# Side-chain substitutions in a minibinder against a bacterial response regulator

The target was a bacterial response regulator.

Target sequence: MIGPLEKAIQKLDIFLVDDQKITNFINKKLVSVTGIGKKVYDFVNPLNALKELEEKKPQLILLDLNMPEIDGWEFLEQMENYNTDAKVIIVTSSTSRLDVQKAKNYKRVIHYLTKPLSTGSIEELIQVYSAK

Starting binder sequence: QSEERRRFLREFAEEFLEFLEENVDELSREEAMEMVIQFLEFLWSQLGGSAGGRRLLRRLYERLLEEIEKIYRRRDRRQ

Modelled complex:
């Protein structure tokens, strides 16, 4: 039996997209201890994550909004140029009601979480992903 | 509970030091210190602010400072 996530959770190929290496490091650990991640890739440069979408075929992307060069909204727009079925969960410091409402315009975005994540946050995202 | 949590935090801190060392050629010492602060802020957010948690984080901070200095001295000797 797999620990607290033994309830029929399929392990997922996941992209972690955040310009801060430390955030990706922490979130990678959280994904590891909860058991959801099969192949987990982290990117500080969102353009590199876009280029890898078709080869790596992630099922889930944890996406920050506030990144230099291209932000999370532009990332979501550019995803439409690639053949991908990835679902997106926004993970960001922003608690803005406008950002939460804007996220609803993107069908790929299935949830909105505020940093910092916890094991409880990962459990929540698993439930959301499974309820598709 | 207390001992299990202490072990987890020690192990995670060791992983963090490995992460810093793997990235030492890409990070300035100042950037590494900022990551130390962010790492400890994350641990603080998970511990709930107890007096025991504060003492543990202070000890981890002091240890991390010592280990970071060693990491950057090793990098400098390679150059």
């Amino acid at each position: 039996m797999i620990g607290p996530l033994e309830k029929a959770i399929q392990k997922l190929d996941i992209f972690l997209v955040d310009d801060q290496k430390i955030t990706n490091f922490i979130n990678k650990k959280l994904v590891s201890v909860t058991g959801i991640g099969k192949k987990v890739y982290d990117f500080v440069n969102p353009l590199n994550a876009l280029k890898e979408l078709e080869e790596k075929k992630p099922q889930l992307i944890l996406l920050d909004l506030n990144m230099p060069e291209i932000d999370g909204w532009e990332f979501l727009e550019q995803m439409e140029n690639y053949n991908t079925d990835a679902k997106v969960i926004i993970v960001t410091s922003s608690t803005s009601r406008l950002d939460v409402q804007k996220a609803k315009n993107y069908k790929r975005v299935i949830h909105y979480l505020t940093k910092p994540l916890s094991t409880g946050s990962i459990e929540e995202l698993i439930q959301v992903y499974s309820a598709k | 509970q207390s001992e299990e949590r202490r072990r987890f935090l020690r192990e995670f801190a060791e992983e963090f030091l490995e992460f810093l060392e793997e990235n030492v050629d890409e990070l300035s010492r100042e950037e590494a210190m900022e990551m130390v602060i962010q790492f400890l802020e994350f641990l603080w957010s998970q511990l709930g602010g107890s007096a025991g948690g504060r003492r543990l984080l202070r000890r981890l901070y002091e240890r991390l400072l010592e280990e970071i200095e060693k990491i950057y001295r090793r990098r400098d000797r390679r150059q």

All structures and binding effects described here were predicted computationally, and none is an experimental observation.

## 1. Variant E26K/F39E/F42S

With E26K/F39E/F42S applied to the binder, binding was predicted to fall sharply. In the starting design, E26 formed a salt bridge with target K21, F39 lay against target F25, and F42 covered target I26 and L30. The variant could not be placed reliably on the target. Charge reversal and the loss of aromatic surface were both plausible causes, and the starting design remained the baseline.

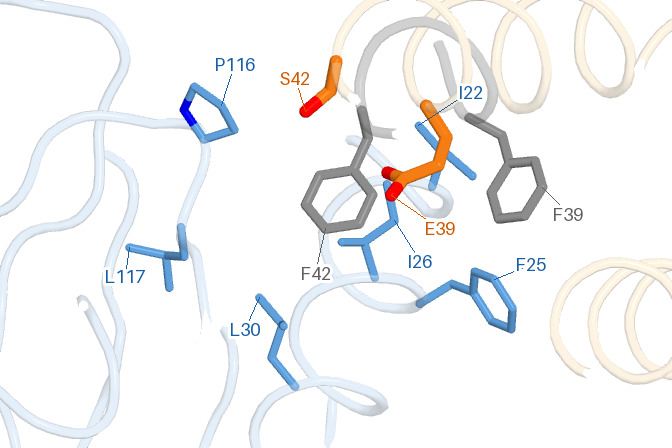
F39E/F42S laid onto the earlier pose near target I22, F25, I26 and L30, with old side chains in gray, new ones in orange and target residues in blue. The close-ups each come from a single predicted structure, whose polar contacts are dashed; the text follows the consensus of the predictions, so the two can differ.

## 2. Variant F16I

F16I was predicted to be strongly affinity-reducing. On the binder's first helix, F16 had spanned target I22 and F25, whereas isoleucine reached only F25. The binder shifted, gaining contacts through L27 and M35 but losing others through F12, E15 and Q38. The ring may therefore have helped to set the binder's position, and it was retained.

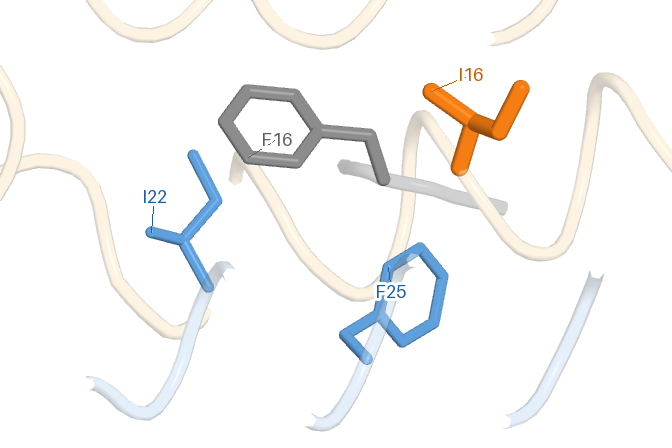
F16I beside target I22 and F25.

## 3. Variant F12Y

Once F12Y was made, the binder was expected to bind the target far worse. F12, also on the first helix, had rested on target F25 and K29. Tyrosine kept K29 but exchanged F25 for target V33. Its hydroxyl was perhaps poorly accommodated in this largely nonpolar spot, displacing the ring from its aromatic partner.

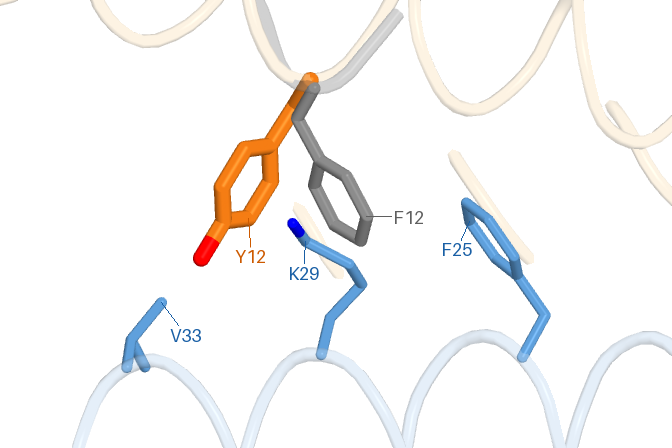
F12Y with target F25, K29 and V33.

## 4. Variant Q46E

According to the prediction, Q46E made the binder better at holding the target. On the second helix, Q46 had only grazed target L117 and S118. Glutamate settled against S118 and hydrogen-bonded to target T119, including its backbone, probably because a carboxylate accepts hydrogen bonds more strongly than an amide of similar length. Elsewhere, binder F39 moved from target F25 to I26, and binder E15 stopped packing against target K29. Q46E was carried into the baseline.

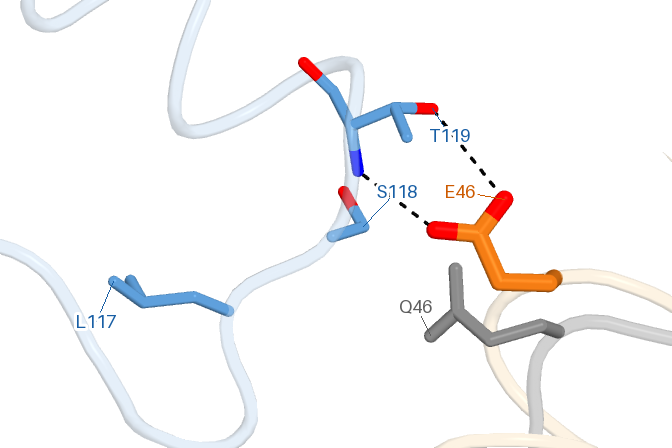
Q46E beside target L117, S118 and T119.

## 5. Variant F12E/F19D/E41D

When the binder took on F12E/F19D/E41D, its modelled engagement with the target was severely impaired. F12 had packed against target F25, I26 and K29, and F19 against target K21 and F25. The new E12 and D19 formed salt bridges with target K29 and K21, respectively, while D41 lost a marginal contact with target P116, and the pose shifted. Ion pairs apparently could not replace the aromatic packing, although the substitutions were not separated.

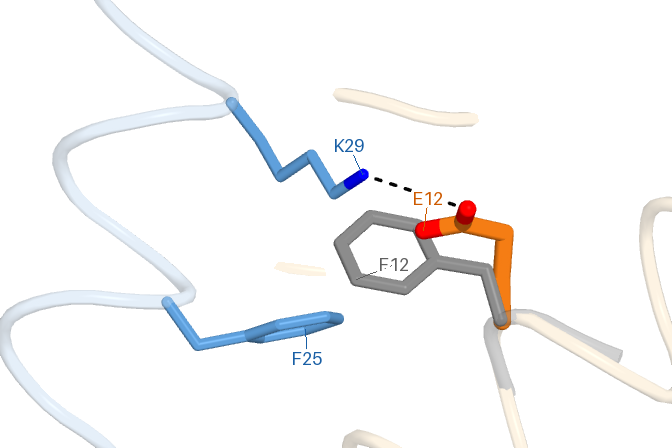
F12E near target F25 and K29, with the old binder laid onto the new pose.

## 6. Variant F39I

For F39I, the computed verdict was a greatly impaired binder. Isoleucine at this second-helix position touched target I22 and I26, as phenylalanine had, so its own contacts did not explain the result. Among the changes nearby, binder F12 lost target I26 and binder Q38 lost target I22. The shorter, β-branched side chain may have disturbed the packing of its neighbours.

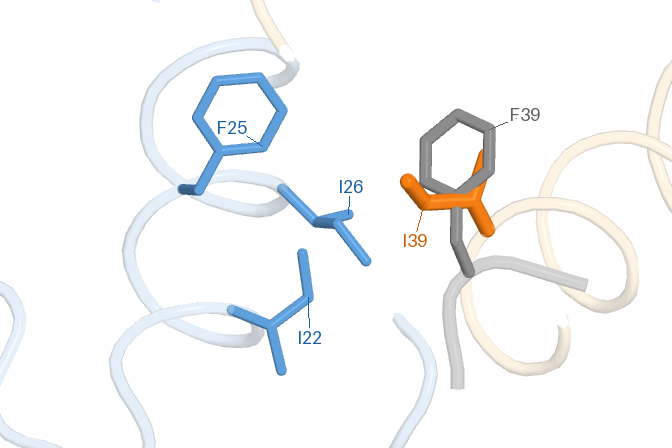
F39I among target I22, F25 and I26.

## 7. Variant F12L

With F12L applied, predicted binding went down. Leucine preserved the contacts with target F25 and K29 but did not reach target I26, which the baseline phenylalanine touched. Hydrophobicity alone thus seemed insufficient at binder position 12, where the reach of the side chain probably also mattered.

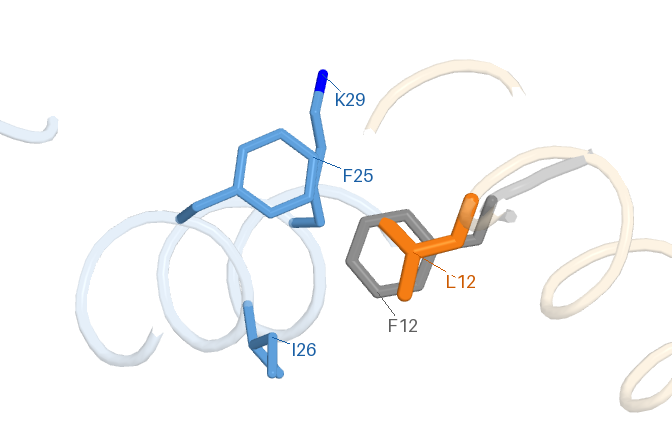
F12L with target F25, I26 and K29.

## 8. Variant E46D

E46D was computed to be strongly affinity-reducing. Aspartate retained a hydrogen bond to target T119, but lost glutamate's bond to the backbone of that residue and its packing against target S118. Because the charge was unchanged, the advantage of glutamate probably depended on its extra methylene, which brought the carboxylate within reach of the loop backbone.

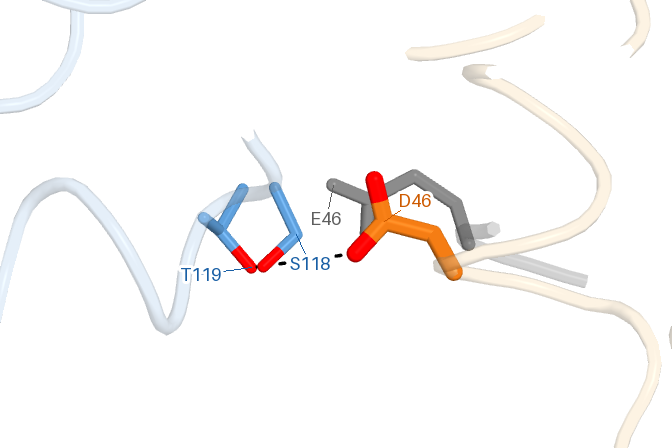
E46D beside target S118 and T119.

## 9. Variant F12E/F42A/E46T

With F12E/F42A/E46T made, the binder was predicted to bind far worse. E12 paired with target K29 but gave up target F25 and I26. A42 touched target L30 and V33 in place of I26 and L30, and T46 left target S118 and T119 to hydrogen-bond with the V33 backbone. The binder had shifted, plausibly because its hydrophobic packing and its hold on the loop were disrupted together.

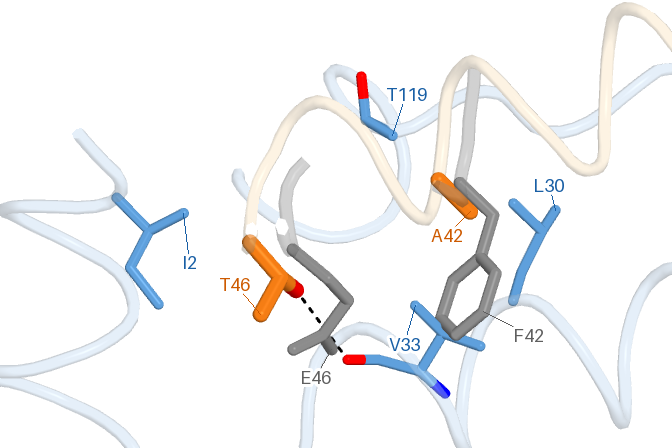
F42A/E46T near target L30, V33 and T119, with the old binder laid onto the new pose.

## 10. Variant F12M/N23E/Q38T

According to the prediction, F12M/N23E/Q38T left the binder about as good at holding the target. Methionine, long and nonpolar, matched phenylalanine's contacts with target F25, I26 and K29. E23 replaced a hydrogen bond to target K21 with a salt bridge, and T38 stayed against target I22. Each position appeared to keep its role, although gains and losses could have cancelled. The substitutions were not carried forward.

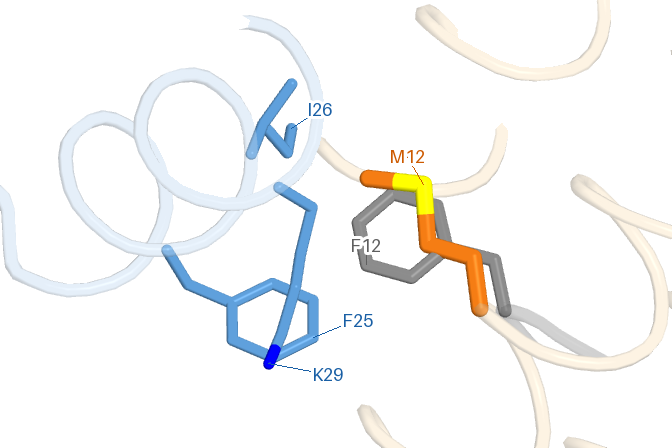
F12M with target F25, I26 and K29.

## 11. Variant F19A

When the binder took on F19A, its predicted engagement was impaired. Alanine still touched target F25 but no longer reached target K21, which also lost its hydrogen bond with binder N23. The phenylalanine ring may have supported the aliphatic part of the lysine, positioning its amino group for that bond.

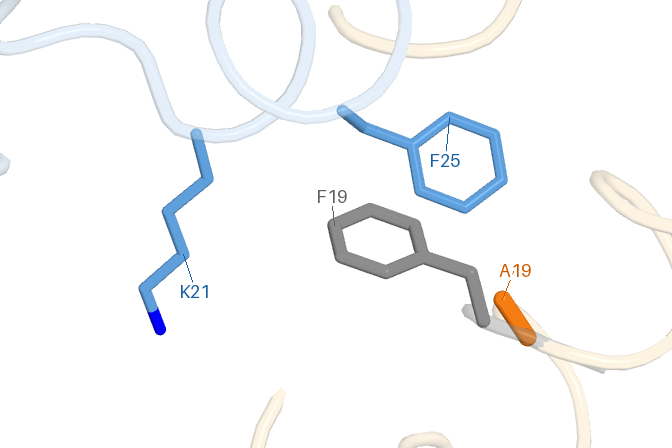
F19A beside target K21 and F25.

## 12. Variant E22D/M35K/Q38K

For E22D/M35K/Q38K, the predicted verdict was a much poorer binder. Binder position 22 had no stable target contact before or after, and both lysines touched target I22, as M35 and Q38 had. The contacts therefore offered little explanation. Placing positive charges around a hydrophobic residue, next to target K21, may have been unfavorable.

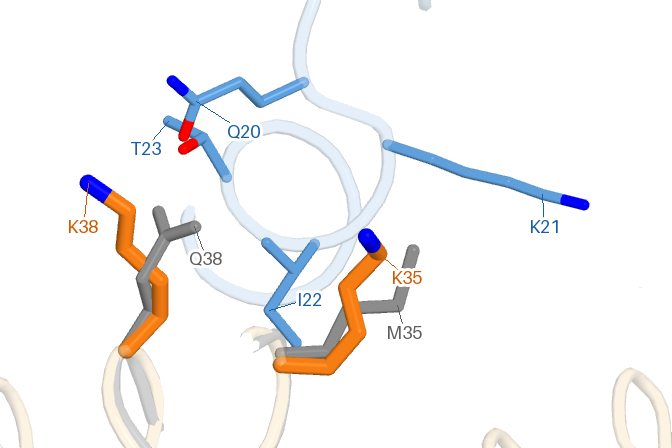
M35K/Q38K near target Q20, K21, I22 and T23.

## 13. Variant F16V/F39M/F42W

With F16V/F39M/F42W applied, predicted binding stayed roughly flat. In a shifted pose, V16 kept target F25 but lost I22, and M39 met target F25, I26 and K29 instead of I22 and I26. W42 added target K29 and T119 to the existing I26 and L30 contacts. Broader packing by the second helix may have offset the smaller residue at binder position 16. The baseline was unchanged.

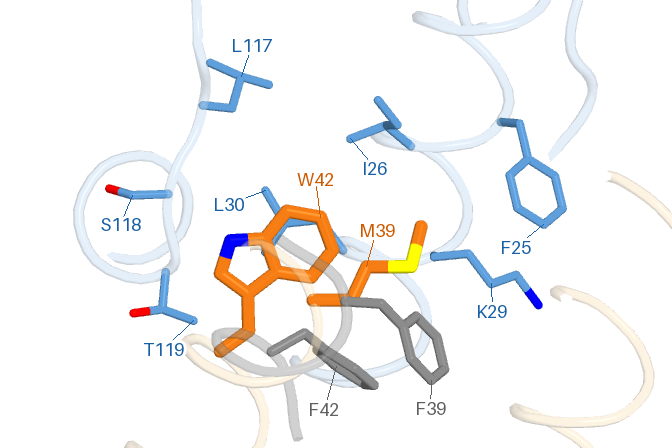
F39M/F42W near target F25, I26, K29, L30 and T119, with the old binder laid onto the new pose.

## 14. Variant F19I

F19I was modelled as strongly affinity-reducing. Isoleucine kept target K21 and F25 and added I22, but the binder moved. Although new contacts formed, binder F8 lost target K29, binder N23 lost its hydrogen bond to target K21, and binder Q38 lost target I22. Since alanine had cost less, the branched shape was possibly more disruptive than the loss of volume alone.

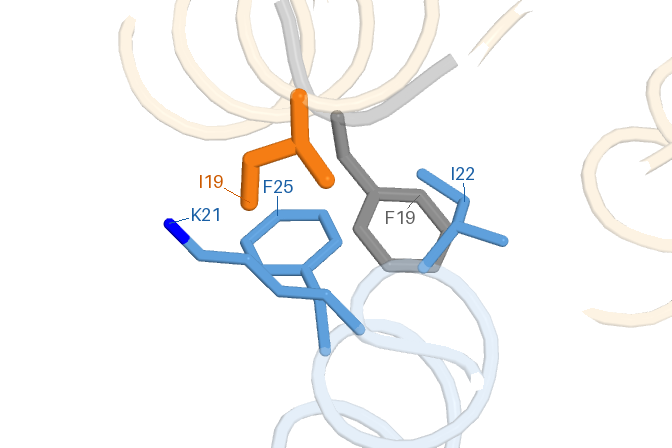
F19I near target K21, I22 and F25, with the old binder laid onto the new pose.

## 15. Variant F8Y/F19Y/Q38D

Once F8Y/F19Y/Q38D was made, the binder was expected to bind worse. Y8 kept target K29 and V33 and added I2, Y19 kept target F25 but lost K21, and D38 remained against target I22. Hydrogen bonds from binder N23 to target K21 and from binder E46 to target T119 disappeared. These losses may have outweighed the added packing, but could not be assigned to one substitution.

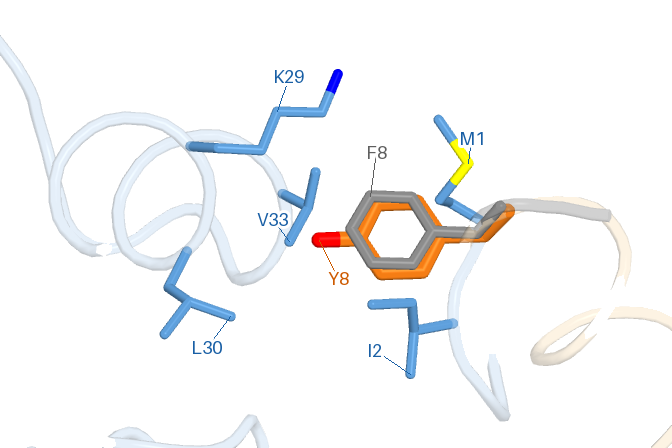
F8Y among target I2, K29, L30 and V33.

## 16. Variant F42Y/L43V/W44A

According to the prediction, F42Y/L43V/W44A made the binder better at holding the target. Tyrosine preserved phenylalanine's packing against target I26 and L30 and extended to target L117, while binder Q38 gained a hydrogen bond to target Q20. Binder positions 43 and 44 had no lasting target contact in either design. A longer aromatic side chain bridging the target's helix and loop was a plausible explanation, although V43 and A44 could have acted indirectly. All three substitutions joined Q46E in the baseline.

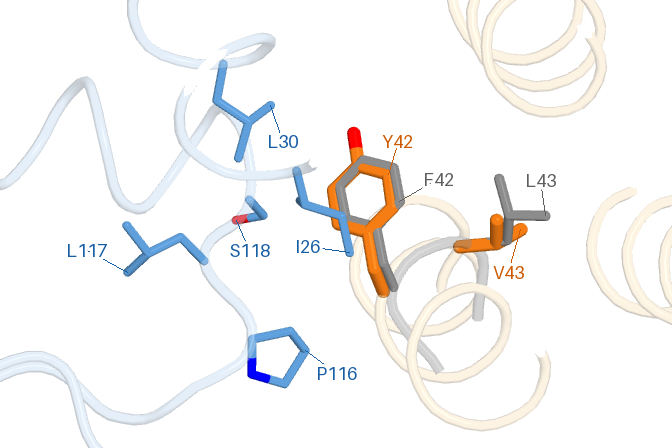
F42Y/L43V near target I26, L30, P116 and L117.

## 17. Variant F12R

When the binder took on F12R, its computed engagement was severely impaired. Arginine found no stable contact where phenylalanine had met target F25, I26 and K29. Binder F8, F39 and Y42 also lost target K29, I26 and L117, respectively. A positive charge was probably ill suited to a nonpolar patch beside a lysine, and the wider losses suggested that F12 supported the surrounding interface.

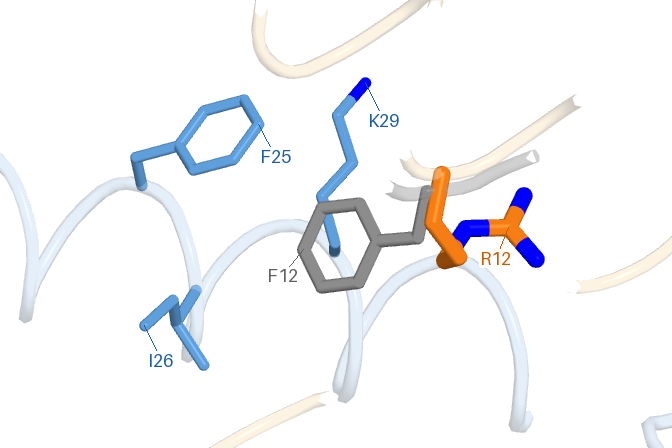
F12R with target F25, I26 and K29.

## 18. Variant N23L/E41A/R63F

For N23L/E41A/R63F, the predicted verdict was a roughly equivalent binder. L23 lay against target K21 instead of hydrogen-bonding to it. Binder position 41 still only brushed target P116, and position 63, on the third helix, remained without a consistent target contact. These peripheral positions appeared tolerant of nonpolar residues, but the variant was not adopted.

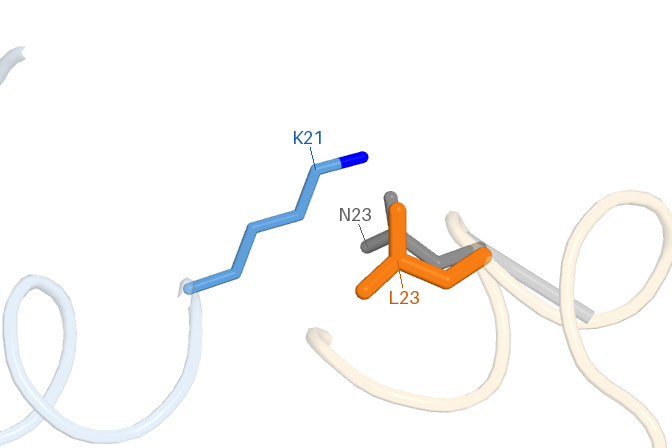
N23L beside target K21.

## 19. Variant F39Y/E41L/E46D

With F39Y/E41L/E46D applied, predicted binding fell steeply. Y39 kept only a faint contact with target I26, and L41, like the glutamate before it, skimmed target P116. D46 lost the packing against target S118 and the hydrogen bonds to T119, and binder Q38 lost its bond to target Q20. E46D had been very costly alone and probably contributed here, leaving the share of F39Y uncertain.

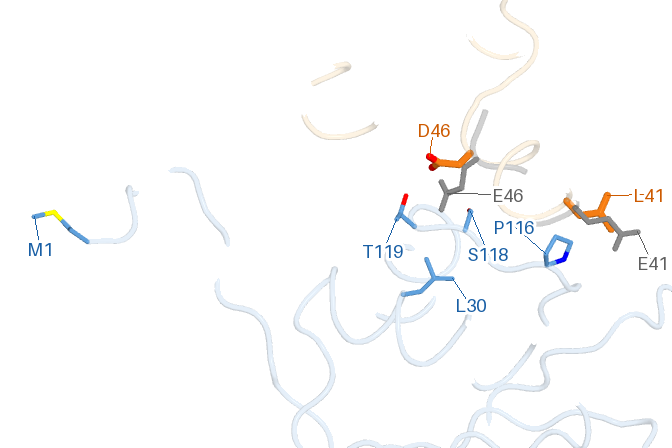
E41L/E46D near target P116, S118 and T119.

## The resulting design and the target's preferences

The best design was variant 16, which carried F42Y/L43V/W44A/Q46E and was predicted to bind far better than the starting design.

Final binder sequence: QSEERRRFLREFAEEFLEFLEENVDELSREEAMEMVIQFLEYVASELGGSAGGRRLLRRLYERLLEEIEKIYRRRDRRQ

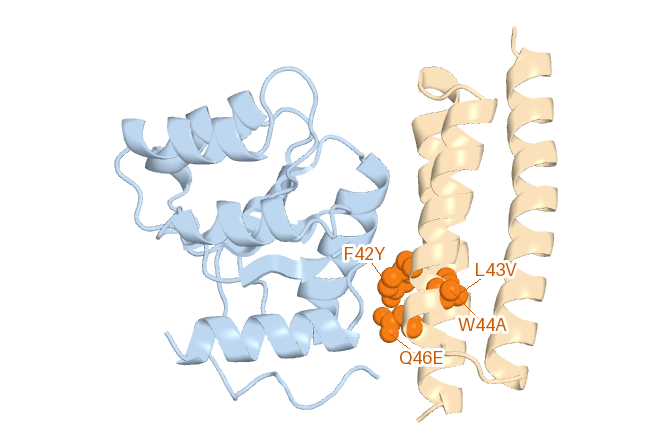
The final complex, with the target in pale blue, the binder in pale orange and the side chains that differ from the start as orange spheres.

The predictions favored a broad hydrophobic face against the target helix running from K21 to V33, supplied by binder F8, F12, F16 and F19 on the first helix and M35, F39 and Y42 on the second. Binder position 12 called for a nonpolar side chain long enough to span target F25, I26 and K29. Phenylalanine served, as did methionine within a combined variant, whereas leucine, tyrosine and charged residues fared worse. Phenylalanine was preferred to isoleucine at positions 16, 19 and 39, and V16 with M39 was tolerated in a variant that also carried W42. Position 42 appeared to suit a large aromatic residue, with tyrosine reaching target L117.

Around this face, the predictions favored well-placed polar groups, most clearly glutamate at binder position 46, which reached target S118 and T119. Binder E15 and E26 paired with target K29 and K21, while positions 23, 41 and 63 seemed more permissive. The changes to avoid, by these predictions, were adding charge to the hydrophobic face, even where a salt bridge could form, replacing its rings with small or branched side chains without compensation, and shortening the glutamate at position 46.